# Substitutions in an antibody Fv designed against GlpE

The target is the bacterial thiosulfate sulfurtransferase GlpE: MQLLDPTDAHAFLQRTPAALFIDCRSEMEHLFVGHPAGAHHVSWNDGPHWEVNPEFVPTVRKLSGHGFDRPIVLICRSGNRSAAAARALEEAGFSDVYVVRHGFEGDLDATRHRNTLNGWRHAGLPWEQC

The starting Fv, numbered sequentially along each chain: VH: QVQLQESGPGLVKPSETLSLTCTVSGFSLSGRQNHWVRQAPGKGLEWLGVIFGDGFTHYNTPFTSRLTISVDTSKNQFSLKLSSVTAADTAVYYCARKDSGKDEHWGQGTLVTVSS VL: EIVLTQSPDFQSVTPKEKVTITCRASQSIYEFLHWYQQKPDQSPKLLIKHANELVSGIPSRFSGSGSGTDFTLTINSLEAEDAATYYCQQSFSGPWTFGQGTKLEIK

A model of the two together, with the target as the first chain:
């Protein structure tokens, strides 16, 4: 997979209408923390057990219309889940997979706050909340 | 060098099962798209289906009831079985592979004739 | 299913001439259109990927253009070895489909 900084990922998505943008965080994160505008929600894992979602790959295949060459751009909270999800998609035969570096909320700062150093929302990119 | 070679019987009787194997050398089947394509004499190319190294398949709609594609990663092989064949299934059968780097490789093709 | 329609079905052409072949998709496939060359008794050979990306080792006289639904393969100065059948193919959505083919012959 390739890593894209949030601004590069946004620019890529704007010029690449065939790409699928996927928020692979939990449903609660997607809804209540907020999510990037235009992202499909397909959780990599979710509470309370945080097991890997066995429907993740099948759902992405369906969303792509079985077009395994379509670019897939993954975003999670800070990058870890999207890296694991990207490896699963590559193993499943997707040929063009990207991960948004630092995710939606970014890294923790010295006082344990997110959205203060990096990430999609910190960069001022389009996002939505319920 | 990646090479693909189709193998199997060249003659199959009507109503029986056509069975072919594609042997891939030079690469693992994991994370790859392994395709079957056929071409009836004097006709165009017809995509049959794809299998990935993990065993997931997607078939062309007319073949969903008769076609099975399988993979044996220990032998770097993938196979085609087409049941209940008729003369309309007479064709050159190609295996083809698409890598994650977007390189593409084809076998040389094998003619299968369906005749009594 | 995405239908690809090529035009023309057949063309007899003189060496050194410019040849264009068109492919029209029944719905948008963005840039996920590929061009193949097939000579008699040979496997298909990929010429152009993603509408306009020339494959390594393919002569520069071949070029592709288009996006969405309308695509063109161009051979700028036809050579005798270019006599073949040409197919477009889409990989945007399964099932993958081929155009019906365009046969080029040399006068």
């Amino acid at each position: 997979m390739q890593l894209l900084d949030p601004t590069d990922a946004h620019a890529f998505l704007q010029r690449t209408p065939a790409a699928l943008f996927i928020d692979c965080r939990s449903e609660m994160e997607h809804l209540f923390v907020g999510h990037p505008a235009g992202a499909h929600h397909v959780s990599w894992n979710d509470g309370p057990h945080w097991e890997v979602n066995p429907e993740f790959v099948p759902t992405v295949r369906k969303l792509s219309g079985h077009g395994f060459d379509r670019p897939i751009v993954l975003i999670c909270r800070s990058g870890n889940r999207s890296a694991a999800a990207a490896r699963a998609l590559e193993e499943a035969g997707f040929s063009d997979v990207y991960v948004v570096r630092h995710g939606f909320e970014g890294d923790l700062d010295a006082t344990r706050h997110r959205n203060t150093l990096n990430g999609w929302r910190h960069a001022g990119l389009p996002w939505e909340q319920c | 060098q990646v090479q693909l070679q189709e193998s199997g019987p060249g003659l199959v009787k009507p109503s029986e099962t056509l069975s072919l194997t594609c042997t891939v050398s030079g690469f693992s089947l994991s994370g790859r798209q392994n395709h079957w394509v056929r071409q009836a004499p004097g006709k165009g190319l017809e995509w049959l289906g794809v299998i990935f190294g993990d065993g997931f398949t997607h078939y062309n709609t007319p073949f969903t009831s008769r076609l099975t594609i399988s993979v044996d990663t220990s032998k770097n092989q993938f196979s085609l079985k087409l049941s209940s064949v008729t003369a309309a299934d007479t064709a050159v059968y190609y295996c083809a592979r698409k890598d994650s780097g977007k390189d593409e490789h084809w076998g040389q093709g094998t003619l299968v004739t369906v005749s009594s | 299913e995405i239908v690809l329609t090529q035009s023309p079905d057949f063309q007899s052409v003189t060496p050194k001439e410019k040849v264009t072949i068109t492919c029209r998709a029944s719905q948008s496939i963005y840039e996920f259109l590929h061009w193949y060359q097939q000579k008699p008794d040979q496997s298909p050979k990929l010429l152009i990927k993603h509408a306009n990306e020339l494959v390594s080792g393919i002569p520069s006289r071949f070029s592709g253009s288009g996006s969405g639904t309308d695509f063109t393969l161009t051979i700028n100065s036809l050579e005798a070895e270019d006599a073949a059948t040409y197919y477009c193919q889409q990989s945007f959505s399964g099932p993958w489909t081929f155009g019906q083919g365009t046969k080029l012959e040399i006068k």

All structures and effects on binding described here are computed predictions, not laboratory measurements.

Mutant 1. Does VL S93T strengthen the antibody's hold on the target? Prediction: No, binding stays roughly where it is. Serine and threonine at this CDR-L3 position both hydrogen-bond to the backbone of target G65, so the extra methyl group seems to add little. A backbone hydrogen bond also appears between VH G31 and target E91, but the starting design remains the reference.

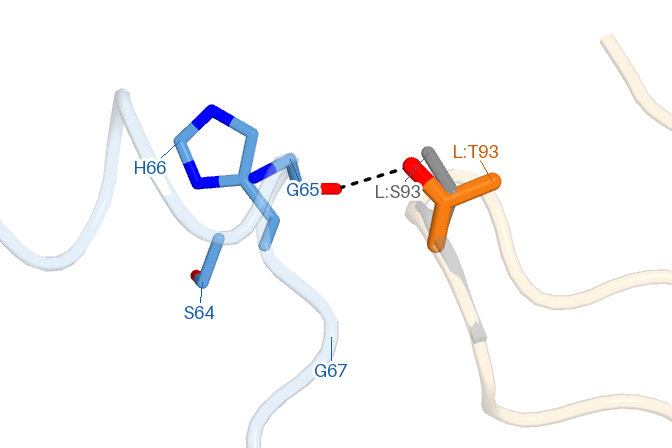
VL S93T beside target G65 and H66, with the old side chain in gray, the new one in orange and target residues in blue. Throughout, dashed lines are the polar contacts of just the one model drawn; the text goes by what most predictions agree on, which may be fewer bonds.

Mutant 2. Is VH H58F better, worse or the same as the reference at binding the target? Prediction: Better. Both rings rest against target H66 from CDR-H2, and the less polar phenylalanine may make the better packing partner. The bond between VH G31 and target E91 appears again, though it brings no clear gain in mutant 1. VH H58F joins the reference.

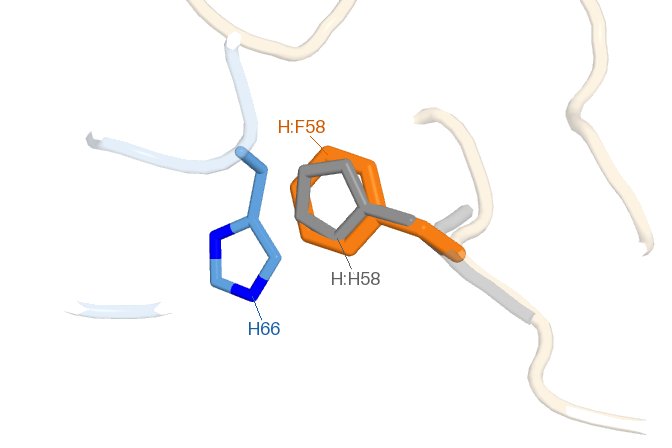
VH H58F next to target H66.

Mutant 3. Would VH S100P tighten the grip on the target? Prediction: No, binding is about the same. In CDR-H3, serine only grazes target S95, while the proline ring settles against it. The closer contact apparently counts for little, and the reference keeps serine.

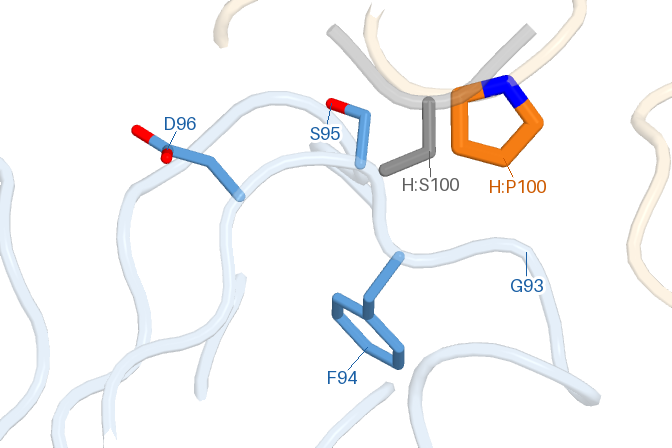
VH S100P with target residues G93 through D96.

Mutant 4. Does VL G94R strengthen binding? Prediction: No, binding gets far weaker. This CDR-L3 glycine forms backbone-to-backbone hydrogen bonds with target G65 and H66. The arginine mutant cannot be placed reliably on the target, so its contacts are unknown. A plausible reading is that such a close approach leaves no room for a long side chain. Glycine stays.

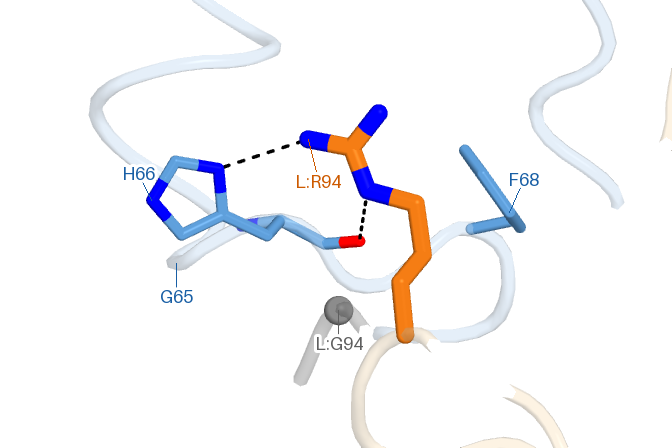
VL G94R with target G65, H66 and F68.

Mutant 5. Is VL S93L better than the reference, worse or the same? Prediction: The same. Leucine has no hydroxyl, so it trades the hydrogen bond to the backbone of target G65 for packing against that residue. VH Q33 also comes up against target G93. The hydrogen bond looks replaceable, and the reference is unchanged.

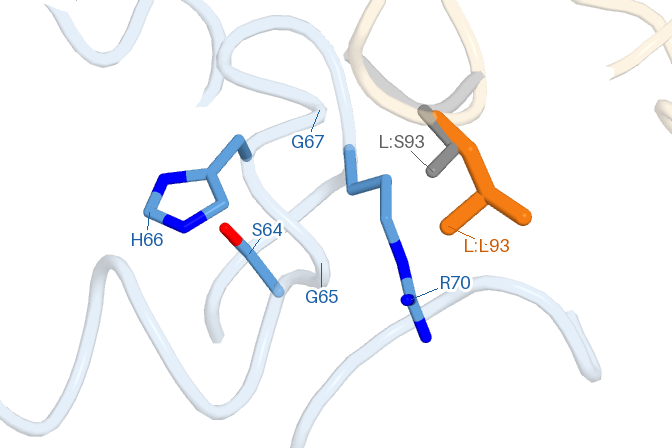
VL S93L near target G65, H66 and R70.

Mutant 6. Would VL S93K give a firmer grip? Prediction: No, binding hardly moves. Like leucine, lysine lies against target G65 in place of the hydrogen bond, and its charge finds no salt-bridge partner. The position seems tolerant of quite different side chains, and serine is retained.

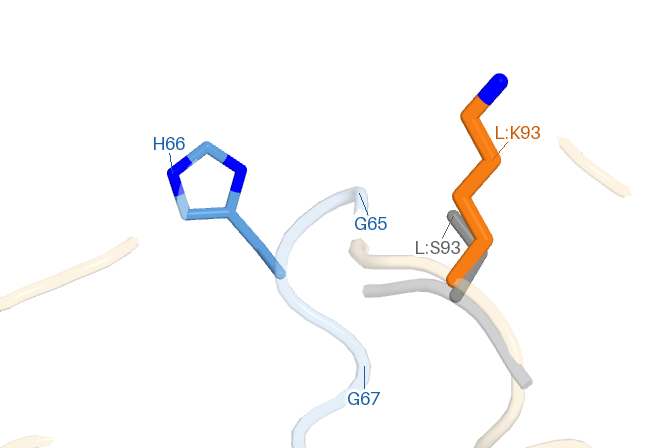
VL S93K alongside target G65, H66 and G67.

Mutant 7. Does VH F56Y strengthen the hold on the target? Prediction: No, it stays roughly level. The CDR-H2 ring still leans on target R61 and H66, and tyrosine adds a hydrogen bond to the latter. That bond may only repay the cost of taking the hydroxyl out of water. The reference stands.

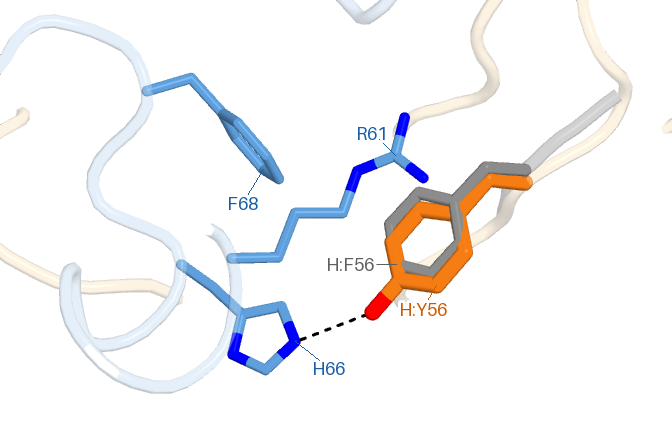
VH F56Y with target R61, H66 and F68.

Mutant 8. How does VH F56E compare with the reference: better, worse or the same? Prediction: Better. Glutamate gives up target H66 but still lies against target R61, whose positive charge may favor an acid even without a salt bridge. Elsewhere, VH R32 meets target E90, VH F52 meets target R61, and the backbone hydrogen bond to target E91 passes from VH G31 to VH D54. The gain could come from charge, this resettling or both. VH F56E is carried forward.

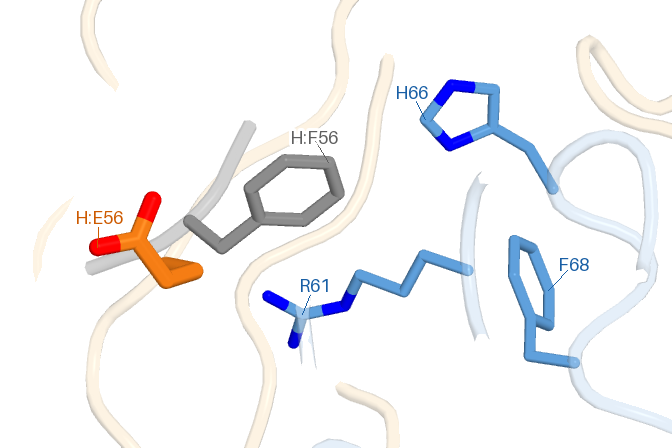
VH F56E near target R61, H66 and F68.

Mutant 9. Would VH D54W strengthen the grip? Prediction: No, it weakens it. This CDR-H2 aspartate forms a salt bridge with target R61, shares a backbone hydrogen bond with target E91 and touches target A92. Tryptophan contacts the same residues but makes neither polar link. VH E56 takes over the salt bridge, while VH R32 loses target E90 and VH F52 loses target R61. Bulk seems a poor replacement for a compact acid, so aspartate stays.

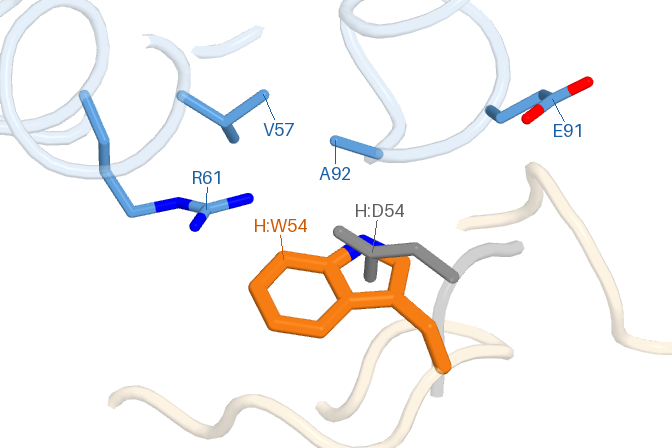
VH D54W among target V57, R61, E91 and A92.

Mutant 10. Does VH Q33M strengthen binding? Prediction: No, binding gets weaker. In CDR-H1, glutamine sits against target F68 and hydrogen-bonds to target D69 and the backbone of G93. Methionine, similar in size but lacking the amide, keeps only the packing. VH R32, F52 and D54 also lose contacts, and new polar links from VH E56 and S100 apparently fail to compensate. The reference keeps glutamine.

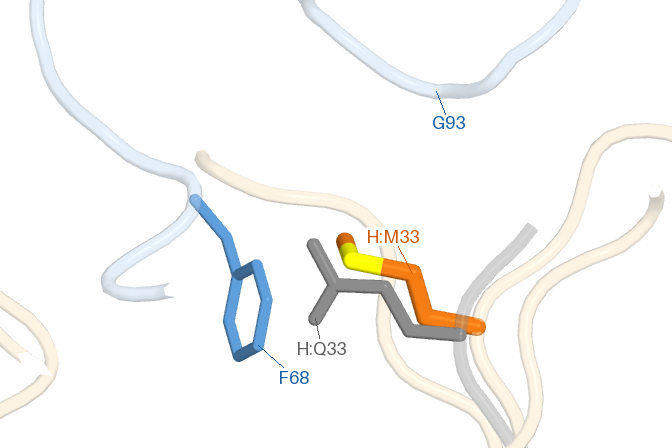
VH Q33M by target F68 and G93, with the old binder superimposed on the new pose.

Mutant 11. Is VH K102T a better, worse or equal binder? Prediction: About equal. The CDR-H3 lysine touches target S95 and forms a salt bridge with target D96, whereas the shorter threonine makes no lasting contact. Salt bridges exposed to water often contribute little, which may be the case here. The reference does not change.

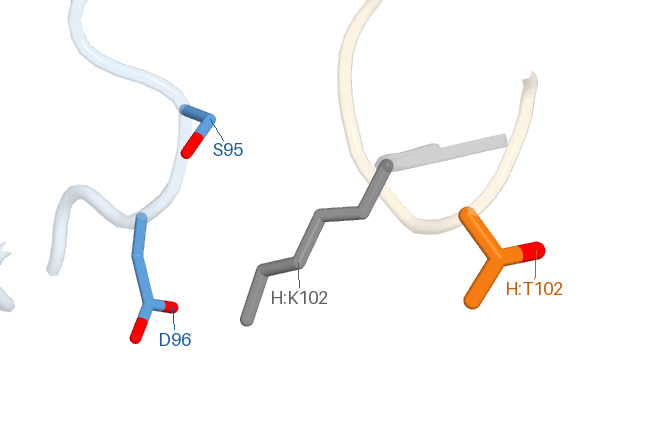
VH K102T with target S95 and D96.

Mutant 12. Would VL Y30D tighten the hold? Prediction: No, it loosens it. The CDR-L1 tyrosine covers target P17 and A18, both nonpolar. Aspartate still touches target A18 and hydrogen-bonds to its backbone, but leaves the proline. VL F92 also reaches target A18, while VH D54 loses its backbone bond to target E91. A small charged group probably suits this patch poorly, and tyrosine stays.

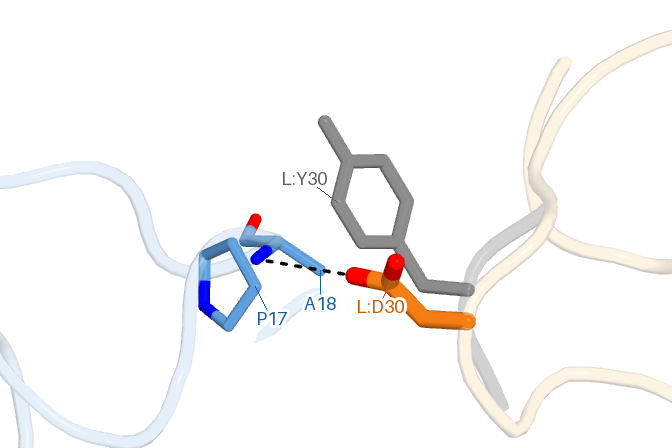
VL Y30D beside target P17 and A18.

Mutant 13. Does VL Y30M strengthen binding? Prediction: No, binding weakens. Methionine touches target P17 and A18 just as tyrosine does. VH F58 gains contact with target F68, and VH R32 loses it with target E90. The contacts give no clear explanation, but both substitutions here remove an aromatic ring, often a good partner for proline. The reference is retained.

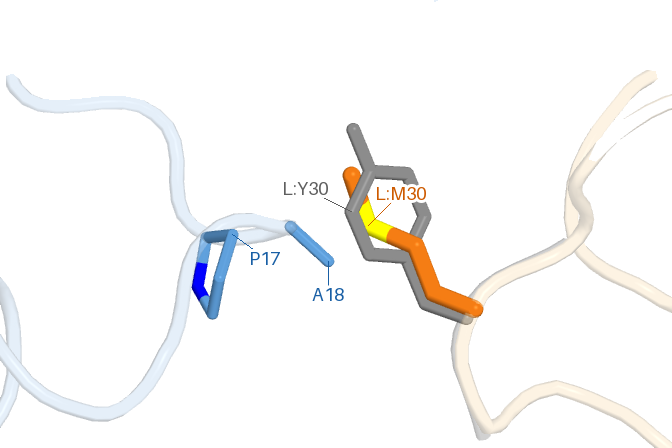
VL Y30M next to target P17 and A18.

Mutant 14. Is VH F52A better, worse or the same as the reference? Prediction: Far better. The CDR-H2 phenylalanine contacts target R61, F68 and A92, while alanine reaches only the last. VH K102 gains a hydrogen bond to the backbone of target S95, and VL S93 shifts from hydrogen bonding to packing at target G65. These changes do not explain so large a gain, though removing the ring may relieve crowding and let the loop fit more closely. This mutant becomes the reference.

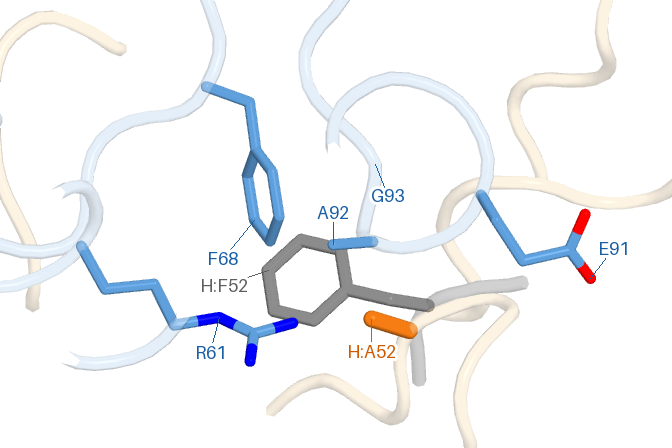
VH F52A among target R61, F68, E91, A92 and G93.

Mutant 15. Would VH K102Q strengthen the grip? Prediction: No, it stays much as it is. Glutamine rests against target S95 without lysine's hydrogen bond to that backbone. As with threonine, losing the positive charge seems to matter little. The reference keeps lysine.

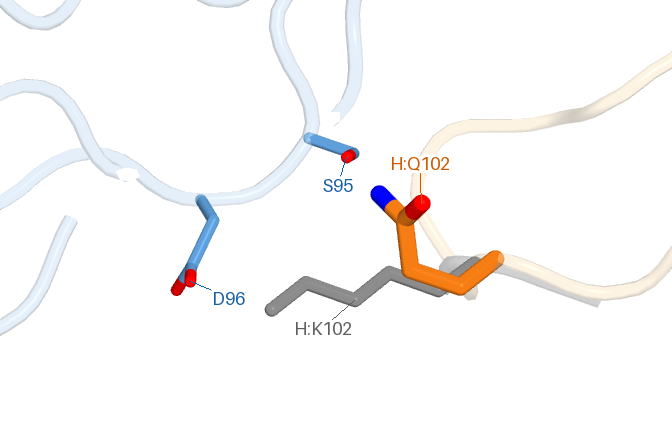
VH K102Q near target S95 and D96.

Mutant 16. Does VH R32N strengthen the antibody's hold? Prediction: No, binding gets weaker. The CDR-H1 arginine lies along target E90 and E91 and hydrogen-bonds to the backbone of the former. Asparagine merely brushes target E91 and G93, and VH A52, G53 and K102 lose their respective contacts with target A92, E91 and S95. Arginine's reach, and perhaps its charge, appears to suit this acidic stretch of helix, so it stays.

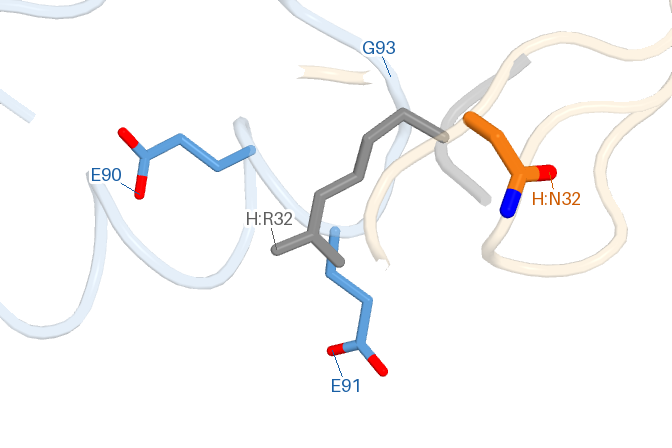
VH R32N with target E90, E91 and G93.

The best design is mutant 14, which combines VH H58F, F56E and F52A, all in CDR-H2. Its interface is modelled with confidence, and it is predicted to bind far better than the starting Fv.

Its sequence: VH: QVQLQESGPGLVKPSETLSLTCTVSGFSLSGRQNHWVRQAPGKGLEWLGVIAGDGETFYNTPFTSRLTISVDTSKNQFSLKLSSVTAADTAVYYCARKDSGKDEHWGQGTLVTVSS VL: EIVLTQSPDFQSVTPKEKVTITCRASQSIYEFLHWYQQKPDQSPKLLIKHANELVSGIPSRFSGSGSGTDFTLTINSLEAEDAATYYCQQSFSGPWTFGQGTKLEIK

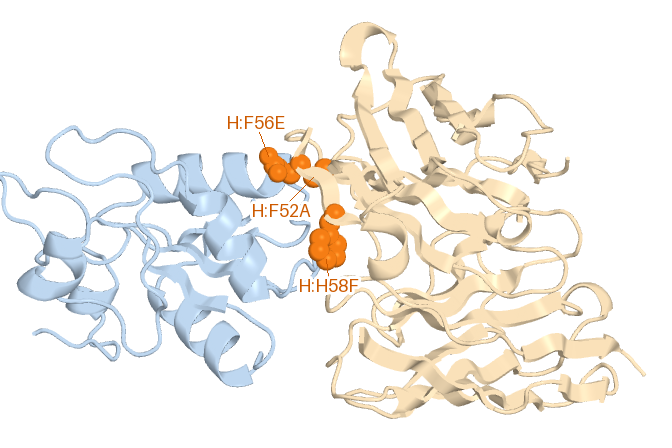
The whole final complex, with the target in pale blue, the binder in pale orange and the side chains from VH F52A, F56E and H58F as orange spheres.

So what does GlpE want from a binder? In CDR-H2, the predictions favor a small side chain at VH 52 against target A92, acids at VH 54 and 56 beside target R61, and phenylalanine at VH 58 against target H66. In CDR-H1, they favor a long, positive side chain at VH 32 along target E90 and E91, and an amide at VH 33 that can hydrogen-bond to the backbone of target G93.

They also favor an aromatic ring at VL 30 over target P17 and A18, and glycine at VL 94 against the backbone of target G65. VL F32, S91 and F92 contact the loop around target D69 and R70, but are untested. The substitutions tried at VL 93, VH 100 and VH 102 make little predicted difference. What the predictions discourage is bulk at VH 52, VH 54 or VL 94, and losing the ring at VL 30, the reach at VH 32 or the amide at VH 33.